# A helical minibinder against an actinomycete luciferase family protein

An isoleucine projects from a helix near the N terminus of the target, a luciferase family protein from Actinomycetes. Alanines and other nonpolar residues surround it, a short loop follows the helix, and acidic side chains border the patch. The binder was a helical protein of 93 residues. All structures and binding effects described here were computed, and none was measured in a laboratory.

Target sequence: MSDDHGDVLWEAFVIALLAVGPVAERRSRYGDKPALFTASREIAHMEAPGVIDLRITRAGWRQVQEHFSGDPAVRRDPSRRDWIELHVSSSADLDRLGGLLAAALAANS

Starting binder: DDDDEEDEAEQLIELLKLAKEFHRERAKYAKKVRSGDESDDDVRKAYKKFKKIYRRLKKLKKRSDDRFIRRIIKEILQKLKEILRELARKRKR

Structure prediction before any mutation:
């Protein structure tokens, strides 16, 4: 995936989160990459073009796992209990993941 | 034939601007409510600002054929409808 396409998907992701609640784009605390913050907490960052780490929290994941655990765009690392990795190839993926994005923002509010 | 030179990138930029504006105005108004010093003038001004954002989003939605853009606008419009209904009730009291 090209860097330009990845940037468009990141901006679409930002817009999808803004539909749910207030977030601010800043530099990540975990490296030189774009990130999204609630009032004082980083809740997402772009690891690579089309690859977004999102802070869902354990409790947030339990609320939505029935609907999203089988989604091919959603990957979990058991060693990082509060985070999920989103593999997004199009805005249609972001559209499908809307409930997951809403749960993540609610868990970090 | 579509005469519109506008593309999805331009629509996303406008949507981002409106979404940020919505959240900025919502935060401003929420602060006044929490302080307990919400005046009739504050309610009137907030209503005008949110109504303007609502109309701009409706206009953008009419111009957009993109499912993602239209869904995002719909979600923000739903929140705006609730806010405008609440403000309208306050103005009548």

The binder's first helix lay against target Ile15 and Leu18, while its third spanned target Ala12 to Val20 and reached Asp95 on another helix. Each mutant carried two substitutions in the binder and was compared with the incumbent, the best design up to that point.

## The nonpolar patch

The first mutant changed Leu15 to Ala and Phe68 to Trp. The leucine had rested on target Ile15, and the phenylalanine on target Ala12, Ala16, Ser91, Leu94 and Asp95. This mutant was predicted to bind worse, and the starting design stayed. No reliable pose emerged, so a cavity left by alanine or crowding by the indole can only be conjectured.

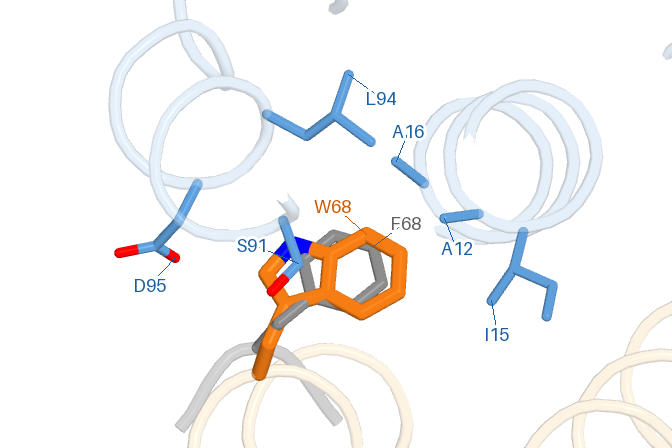
Phe68 to Trp near target Ala12, Ala16, Ser91 and Asp95, with the old side chain gray, the new one orange and target residues blue. Here and below, any dashes link polar atoms that lie close in one sampled model; the description keeps to bonds found in a majority of the models.

Next came Leu16 to Phe, at another contact with target Ile15, and Arg71 to His, at a salt bridge to target Asp95. Predicted affinity was lower, and the pair was dropped. The binder's placement was again uncertain, although histidine, short and mostly neutral, would be a poor replacement in an ion pair.

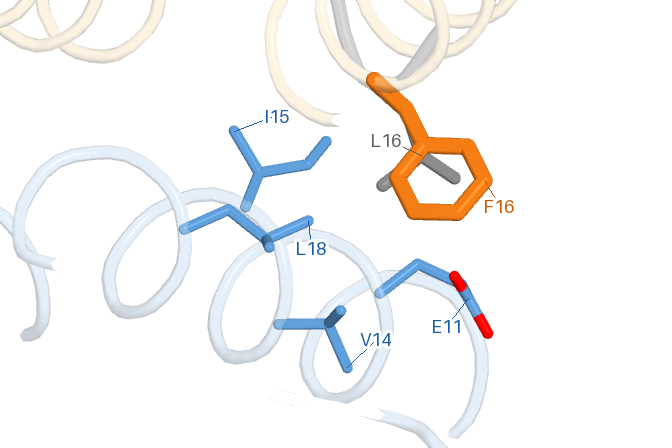
Leu16 to Phe, laid onto the earlier pose, with target Glu11, Val14, Ile15 and Leu18.

## The end of the target helix and its loop

Lys20 to Arg was combined with His23 to Asn. Both original residues touched target Leu18, and the histidine also hydrogen-bonded to its backbone and lay against target Gly21 and Pro22. The mutant was predicted to bind far more tightly and became the incumbent.

Arg20 formed a salt bridge with target Glu25, while Asn23 kept contact with target Leu18 and hydrogen-bonded to the backbone of target Val23. The binder's unchanged Arg26 now bonded to the backbone of target Leu18 and Gly21, and its Leu16 reached target Glu11. Carbonyls at the end of a helix lack their usual partners, so the smaller asparagine may have let Arg26 in to satisfy them. Neither substitution was tested alone.

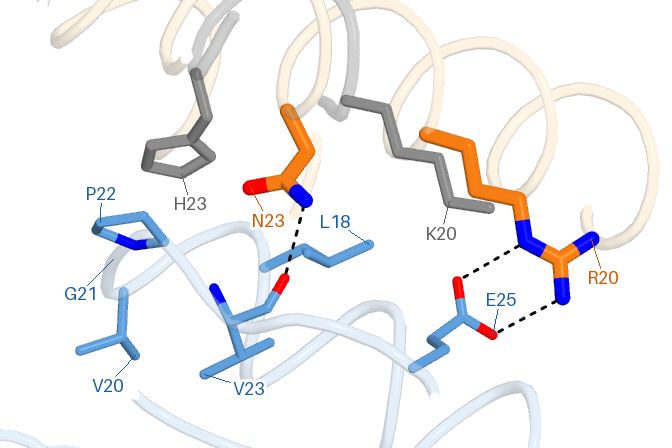
His23 to Asn and Lys20 to Arg, with target Leu18, Gly21, Pro22, Val23 and Glu25.

Arg26 to His then altered that backbone-bonding residue, which also lay on target Gly21 and Pro22. With it came Glu75 to Ser, at a position that only grazed target Ala19. Predicted affinity was much lower, and neither was kept. Ser75 still grazed the alanine, but His26 made no lasting contact, suggesting that it lacked the reach of arginine.

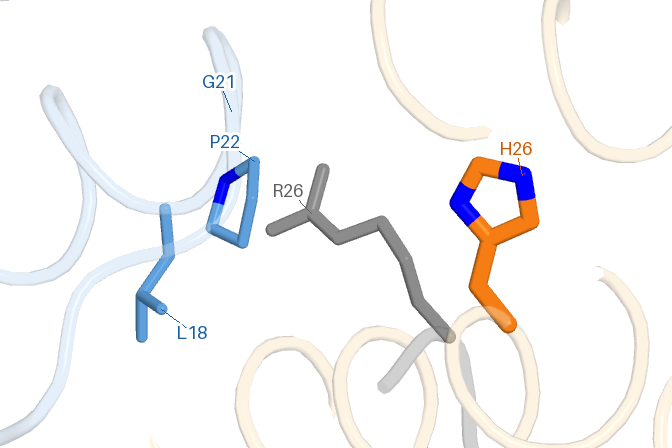
Arg26 to His beside target Leu18, Gly21 and Pro22.

Arg26 to His appeared again with Ala30 to Leu, at a position without stable target contact. This pair was predicted to destabilize the complex greatly and was discarded. Neither new side chain engaged the target, though binder Leu16 picked up target Val14. Two large losses sharing His26 pointed to the arginine's hydrogen bonds as the likely cause.

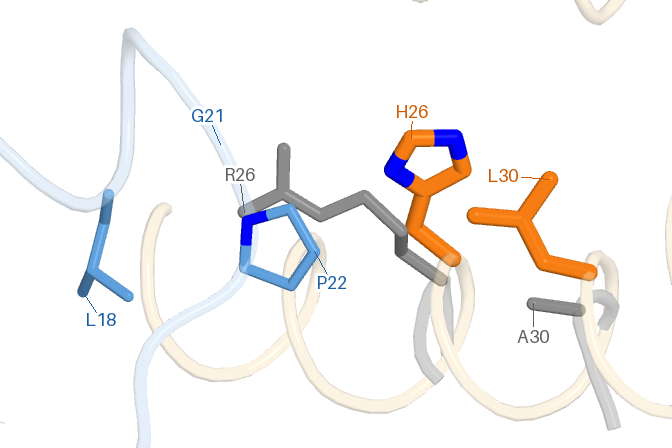
Arg26 to His and Ala30 to Leu, with target Leu18, Gly21 and Pro22.

Another mutant changed Phe22 to Glu and Lys79 to Val. The phenylalanine had no regular target partner, whereas the lysine lay on target Val20 and bonded to the backbone of target Ala19. The mutant was predicted to bind far more weakly, leaving the incumbent in place. Neither replacement held the target, binder Arg26 lost both backbone bonds, and binder Leu12 left target Ile15. Valine cannot donate a side-chain hydrogen bond, but losing Phe22 may also have disturbed the binder's own packing.

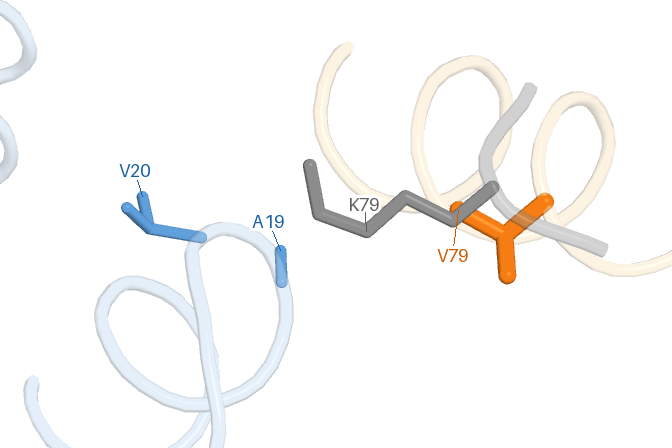
Lys79 to Val near target Ala19 and Val20.

## Along the target helix to Asp95

Arg71 to Tyr and Glu75 to Tyr replaced, respectively, a salt bridge to target Asp95 and a glancing contact with target Ala19. The result was predicted to bind much worse and was set aside. There was no dependable pose to inspect, so the lost charge pair and the bulk of two rings were only possible explanations.

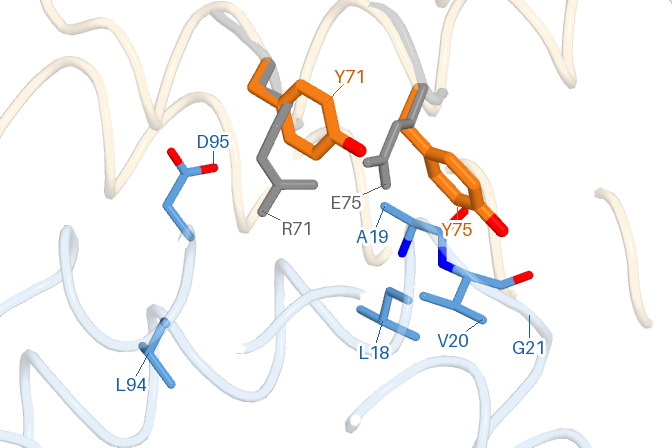
Glu75 to Tyr and Arg71 to Tyr, laid onto the earlier pose, with target Ala19, Val20, Leu94 and Asp95.

Leu15 to Lys and Ile76 to Leu changed side chains resting on target Ile15 and Ala19, respectively. Predicted affinity fell sharply, and the incumbent stood. Leu76 preserved its contact, but Lys15 hardly reached the isoleucine. Binder Ala19 lost target Leu18, and binder Arg26 lost target Gly21. New links from binder Arg20 to target Glu11 and binder Asp66 to target Ser91 did not compensate. A charge on the nonpolar patch plausibly unsettled the fit.

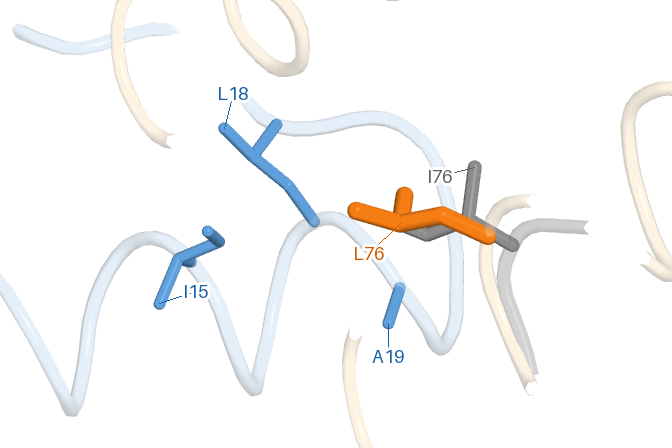
Ile76 to Leu with target Ile15, Leu18 and Ala19.

Leu12 to Met and Leu15 to Ile altered two leucines that both touched target Ile15. Conservative as they were, they were predicted to destabilize the complex substantially and were not retained. Met12 shifted to target Ala12, the binder's new isoleucine still met target Ile15, and binder Arg26 lost its bond to target Gly21. A beta-branched residue at position 15 may have changed how the helix sat.

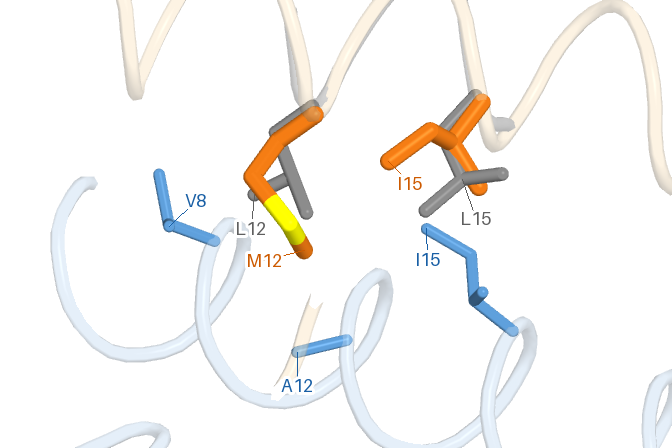
Leu12 to Met and Leu15 to Ile, with target Val8, Ala12 and Ile15.

Leu12 to Met was then paired with Ile72 to Lys, where the isoleucine had covered target Ile15, Ala16 and Ala19. This mutant was predicted to bind better, and both substitutions entered the incumbent.

Met12 now touched both target Ala12 and Ile15. Lys72 gave up target Ala19 but kept the other two contacts and added a salt bridge to target Asp95. Binder Leu16 gained target Val14, and binder Phe68 gained target Ile15. Lysine probably suited this boundary because its methylenes could cover nonpolar surface while its amine reached the acid. Met12 had now appeared in both a loss and a gain, so its own contribution remained unclear.

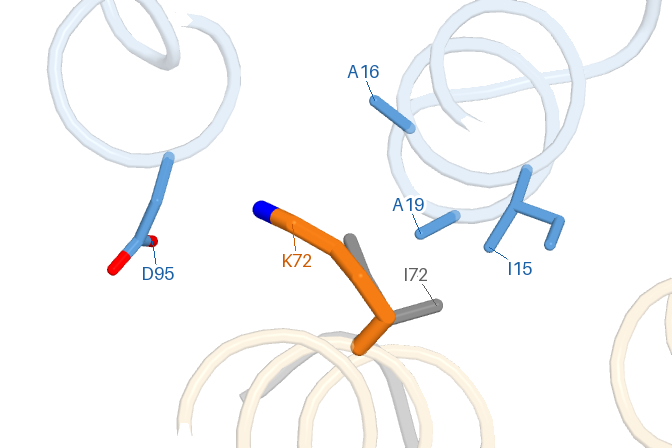
Ile72 to Lys with target Ile15, Ala16, Ala19 and Asp95.

## The charged borders

Arg71 to Tyr returned alongside Lys79 to Arg. Arg71 was still paired with target Asp95, and Lys79 now lay on target Val20 and bonded to its backbone. Predicted affinity was lower, so neither was adopted. Arg79 kept those contacts and added a backbone bond to target Ala19, but Tyr71 had no persistent partner. The missing salt bridge seemed the likelier cause.

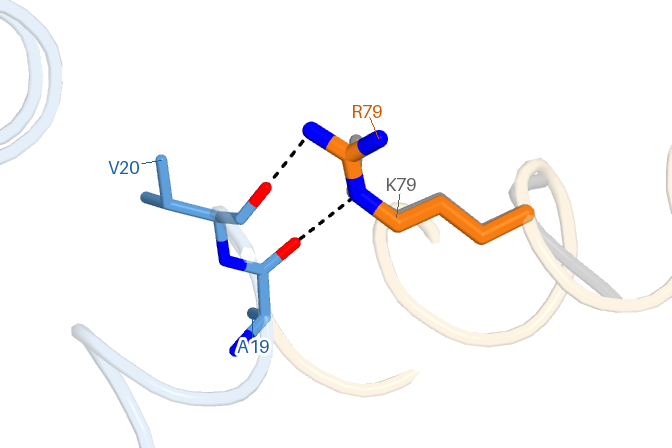
Lys79 to Arg beside target Ala19 and Val20.

Arg20 to Lys and Arg71 to Leu replaced partners of target Glu25 and Asp95, respectively. The mutant was predicted to bind much more weakly and went no further. Lys20 maintained its salt bridge, whereas Leu71 merely brushed the aspartate. This again suggested a need for positive charge at position 71, although lysine may also have served less well at 20.

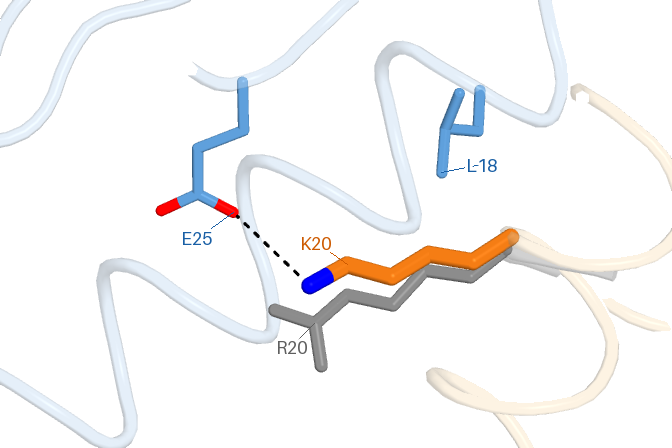
Arg20 to Lys with target Leu18 and Glu25.

Arg20 to Glu reversed the charge facing target Glu25, while Arg26 to Gln changed the donor to the backbone of target Leu18 and Gly21. Together they were predicted to destabilize the complex severely, and both arginines stayed. Glu20 sat close to the target's glutamate, presumably repelling it. Gln26, like histidine before it, formed no stable contact.

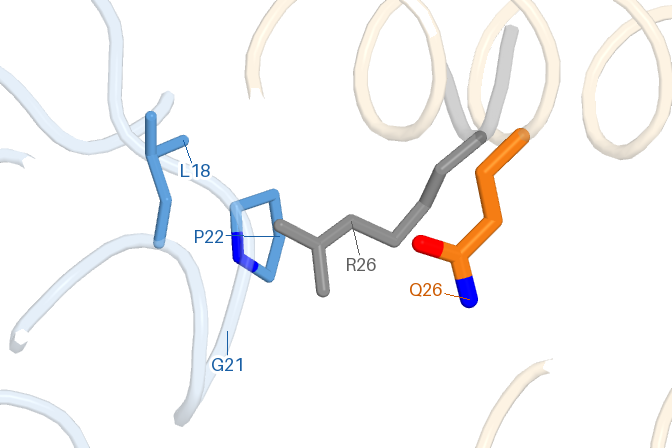
Arg26 to Gln near target Leu18, Gly21 and Pro22.

## The packing around Ile15 and Leu18

Phe68 to Val replaced the ring covering target Ala12, Ile15, Ala16 and Ser91. It came with Lys72 to Arg, where lysine touched target Ile15 and Ala16 and paired with target Asp95. This mutant was predicted to bind far worse and was rejected. Arg72 reproduced the lysine's contacts, but Val68 only skimmed target Ser91, Ala92 and Asp95. Valine was probably too small to span the two target helices.

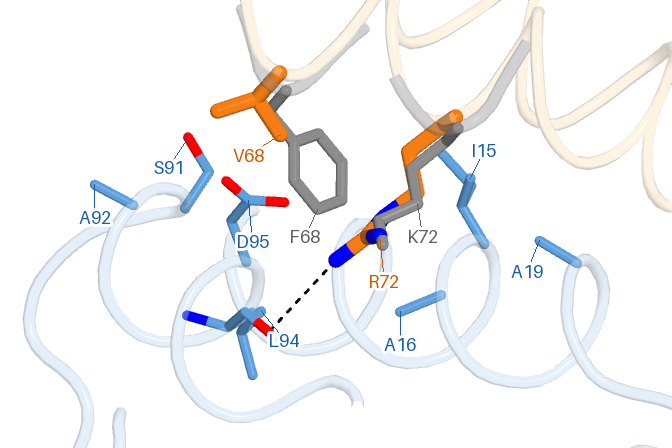
Lys72 to Arg and Phe68 to Val, with target Ile15, Ala16, Ser91, Ala92 and Asp95.

Leu15 to Phe, on target Ile15, was tried with Arg71 to Tyr, opposite target Asp95. Predicted affinity dropped steeply, and the incumbent was unchanged. The binder could not be placed with confidence, so no contacts explained the loss, though it matched the other replacements at both positions.

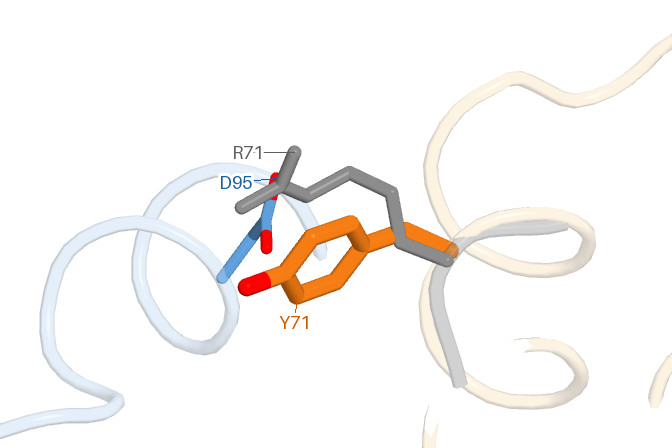
Arg71 to Tyr, laid onto the earlier pose, with target Asp95.

Ala19 to His and Asn23 to Gln enlarged two binder residues touching target Leu18, of which the asparagine also bonded to the backbone of target Val23. The mutant was predicted to bind far more weakly and was not carried forward. Its pose was unreliable, leaving crowding around the target leucine as a reasonable guess.

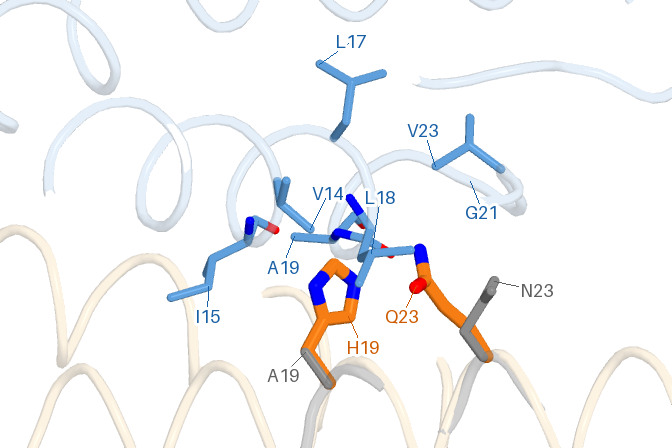
Asn23 to Gln and Ala19 to His, laid onto the earlier pose, with target Ile15, Leu18, Gly21 and Val23.

Met12 to Val shortened a side chain lying on target Ala12 and Ile15, and Glu75 to Ile changed one that now rested on target Ala19. The pair was predicted to bind worse and was dropped. Ile75 kept its contact, but Val12 made only marginal contact with target Glu11 and Ile15, suggesting that position 12 needed more length.

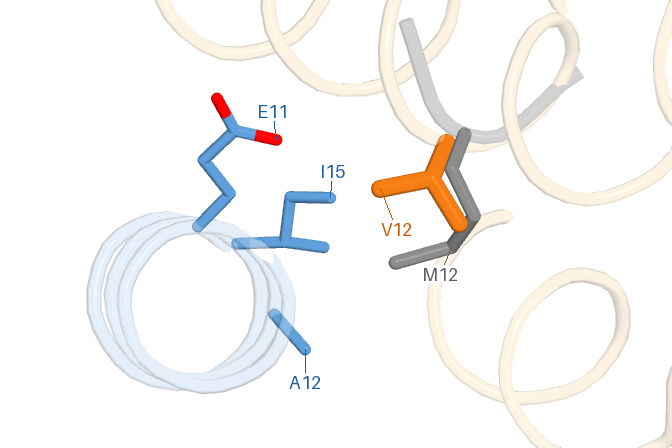
Met12 to Val with target Glu11, Ala12 and Ile15.

Leu15 to Phe was also combined with Leu16 to Lys. Both leucines touched target Ile15, and Leu16 additionally met target Glu11 and Val14. Predicted affinity was far lower, and the incumbent remained.

Phe15 touched target Ile15 and Ala19, while Lys16 moved onto target Leu18 and formed salt bridges with target Glu11 and Glu25. Binder Arg20 gained target Leu18, but Met12 lost target Ala12. Binder Asn23 traded its earlier contacts for backbone bonds to target Leu18 and Gly21. The new ion pairs apparently could not make up for the rearranged packing.

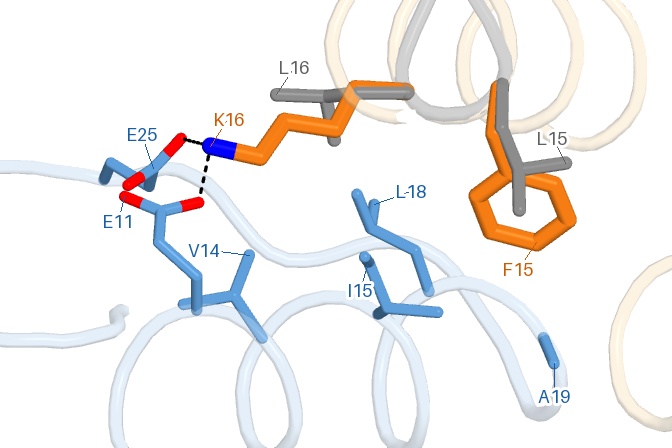
Leu16 to Lys and Leu15 to Phe, with the old binder laid onto the new pose, near target Glu11, Ile15, Leu18, Ala19 and Glu25.

## The complex as a whole

The best design carried Leu12 to Met, Lys20 to Arg, His23 to Asn and Ile72 to Lys. It was predicted to bind far better than the starting binder, with a confidently modelled interface.

Final binder: DDDDEEDEAEQMIELLKLAREFNRERAKYAKKVRSGDESDDDVRKAYKKFKKIYRRLKKLKKRSDDRFIRRKIKEILQKLKEILRELARKRKR

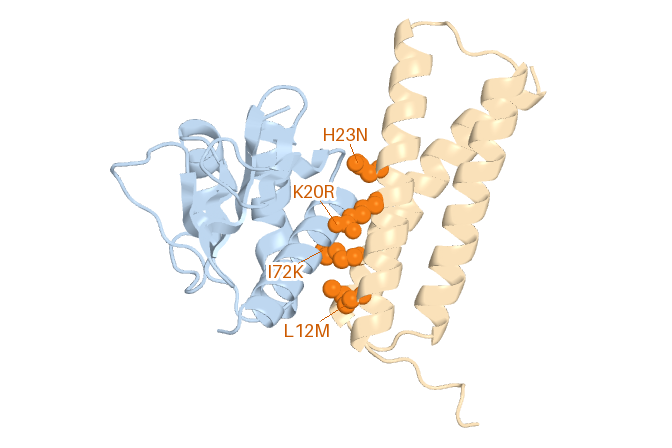
The final complex, with the target pale blue, the binder pale orange and the side chains that differ from the start as orange spheres.

Because substitutions came in pairs, the preferences at single positions are inferences. Around target Ile15, the predictions favored a close nonpolar fit from the binder: methionine or leucine at 12, leucines at 15 and 16, and phenylalanine at 68. Against target Leu18 they favored a small residue at 19 and asparagine at 23, with Arg26 bonding to the backbone where the target helix ends.

At the borders, the predictions favored long, positive binder side chains: Arg20 for target Glu25, Arg71 and Lys72 alongside Arg67 for target Asp95, and lysine or possibly arginine at 79 for the backbone near target Val20. They disfavored shortening 12, 26 or 68, enlarging 19 and 23 together, putting an acid at 20, removing the charge at 71, and placing lysine or aromatic rings at 15 or 16, even when that added salt bridges.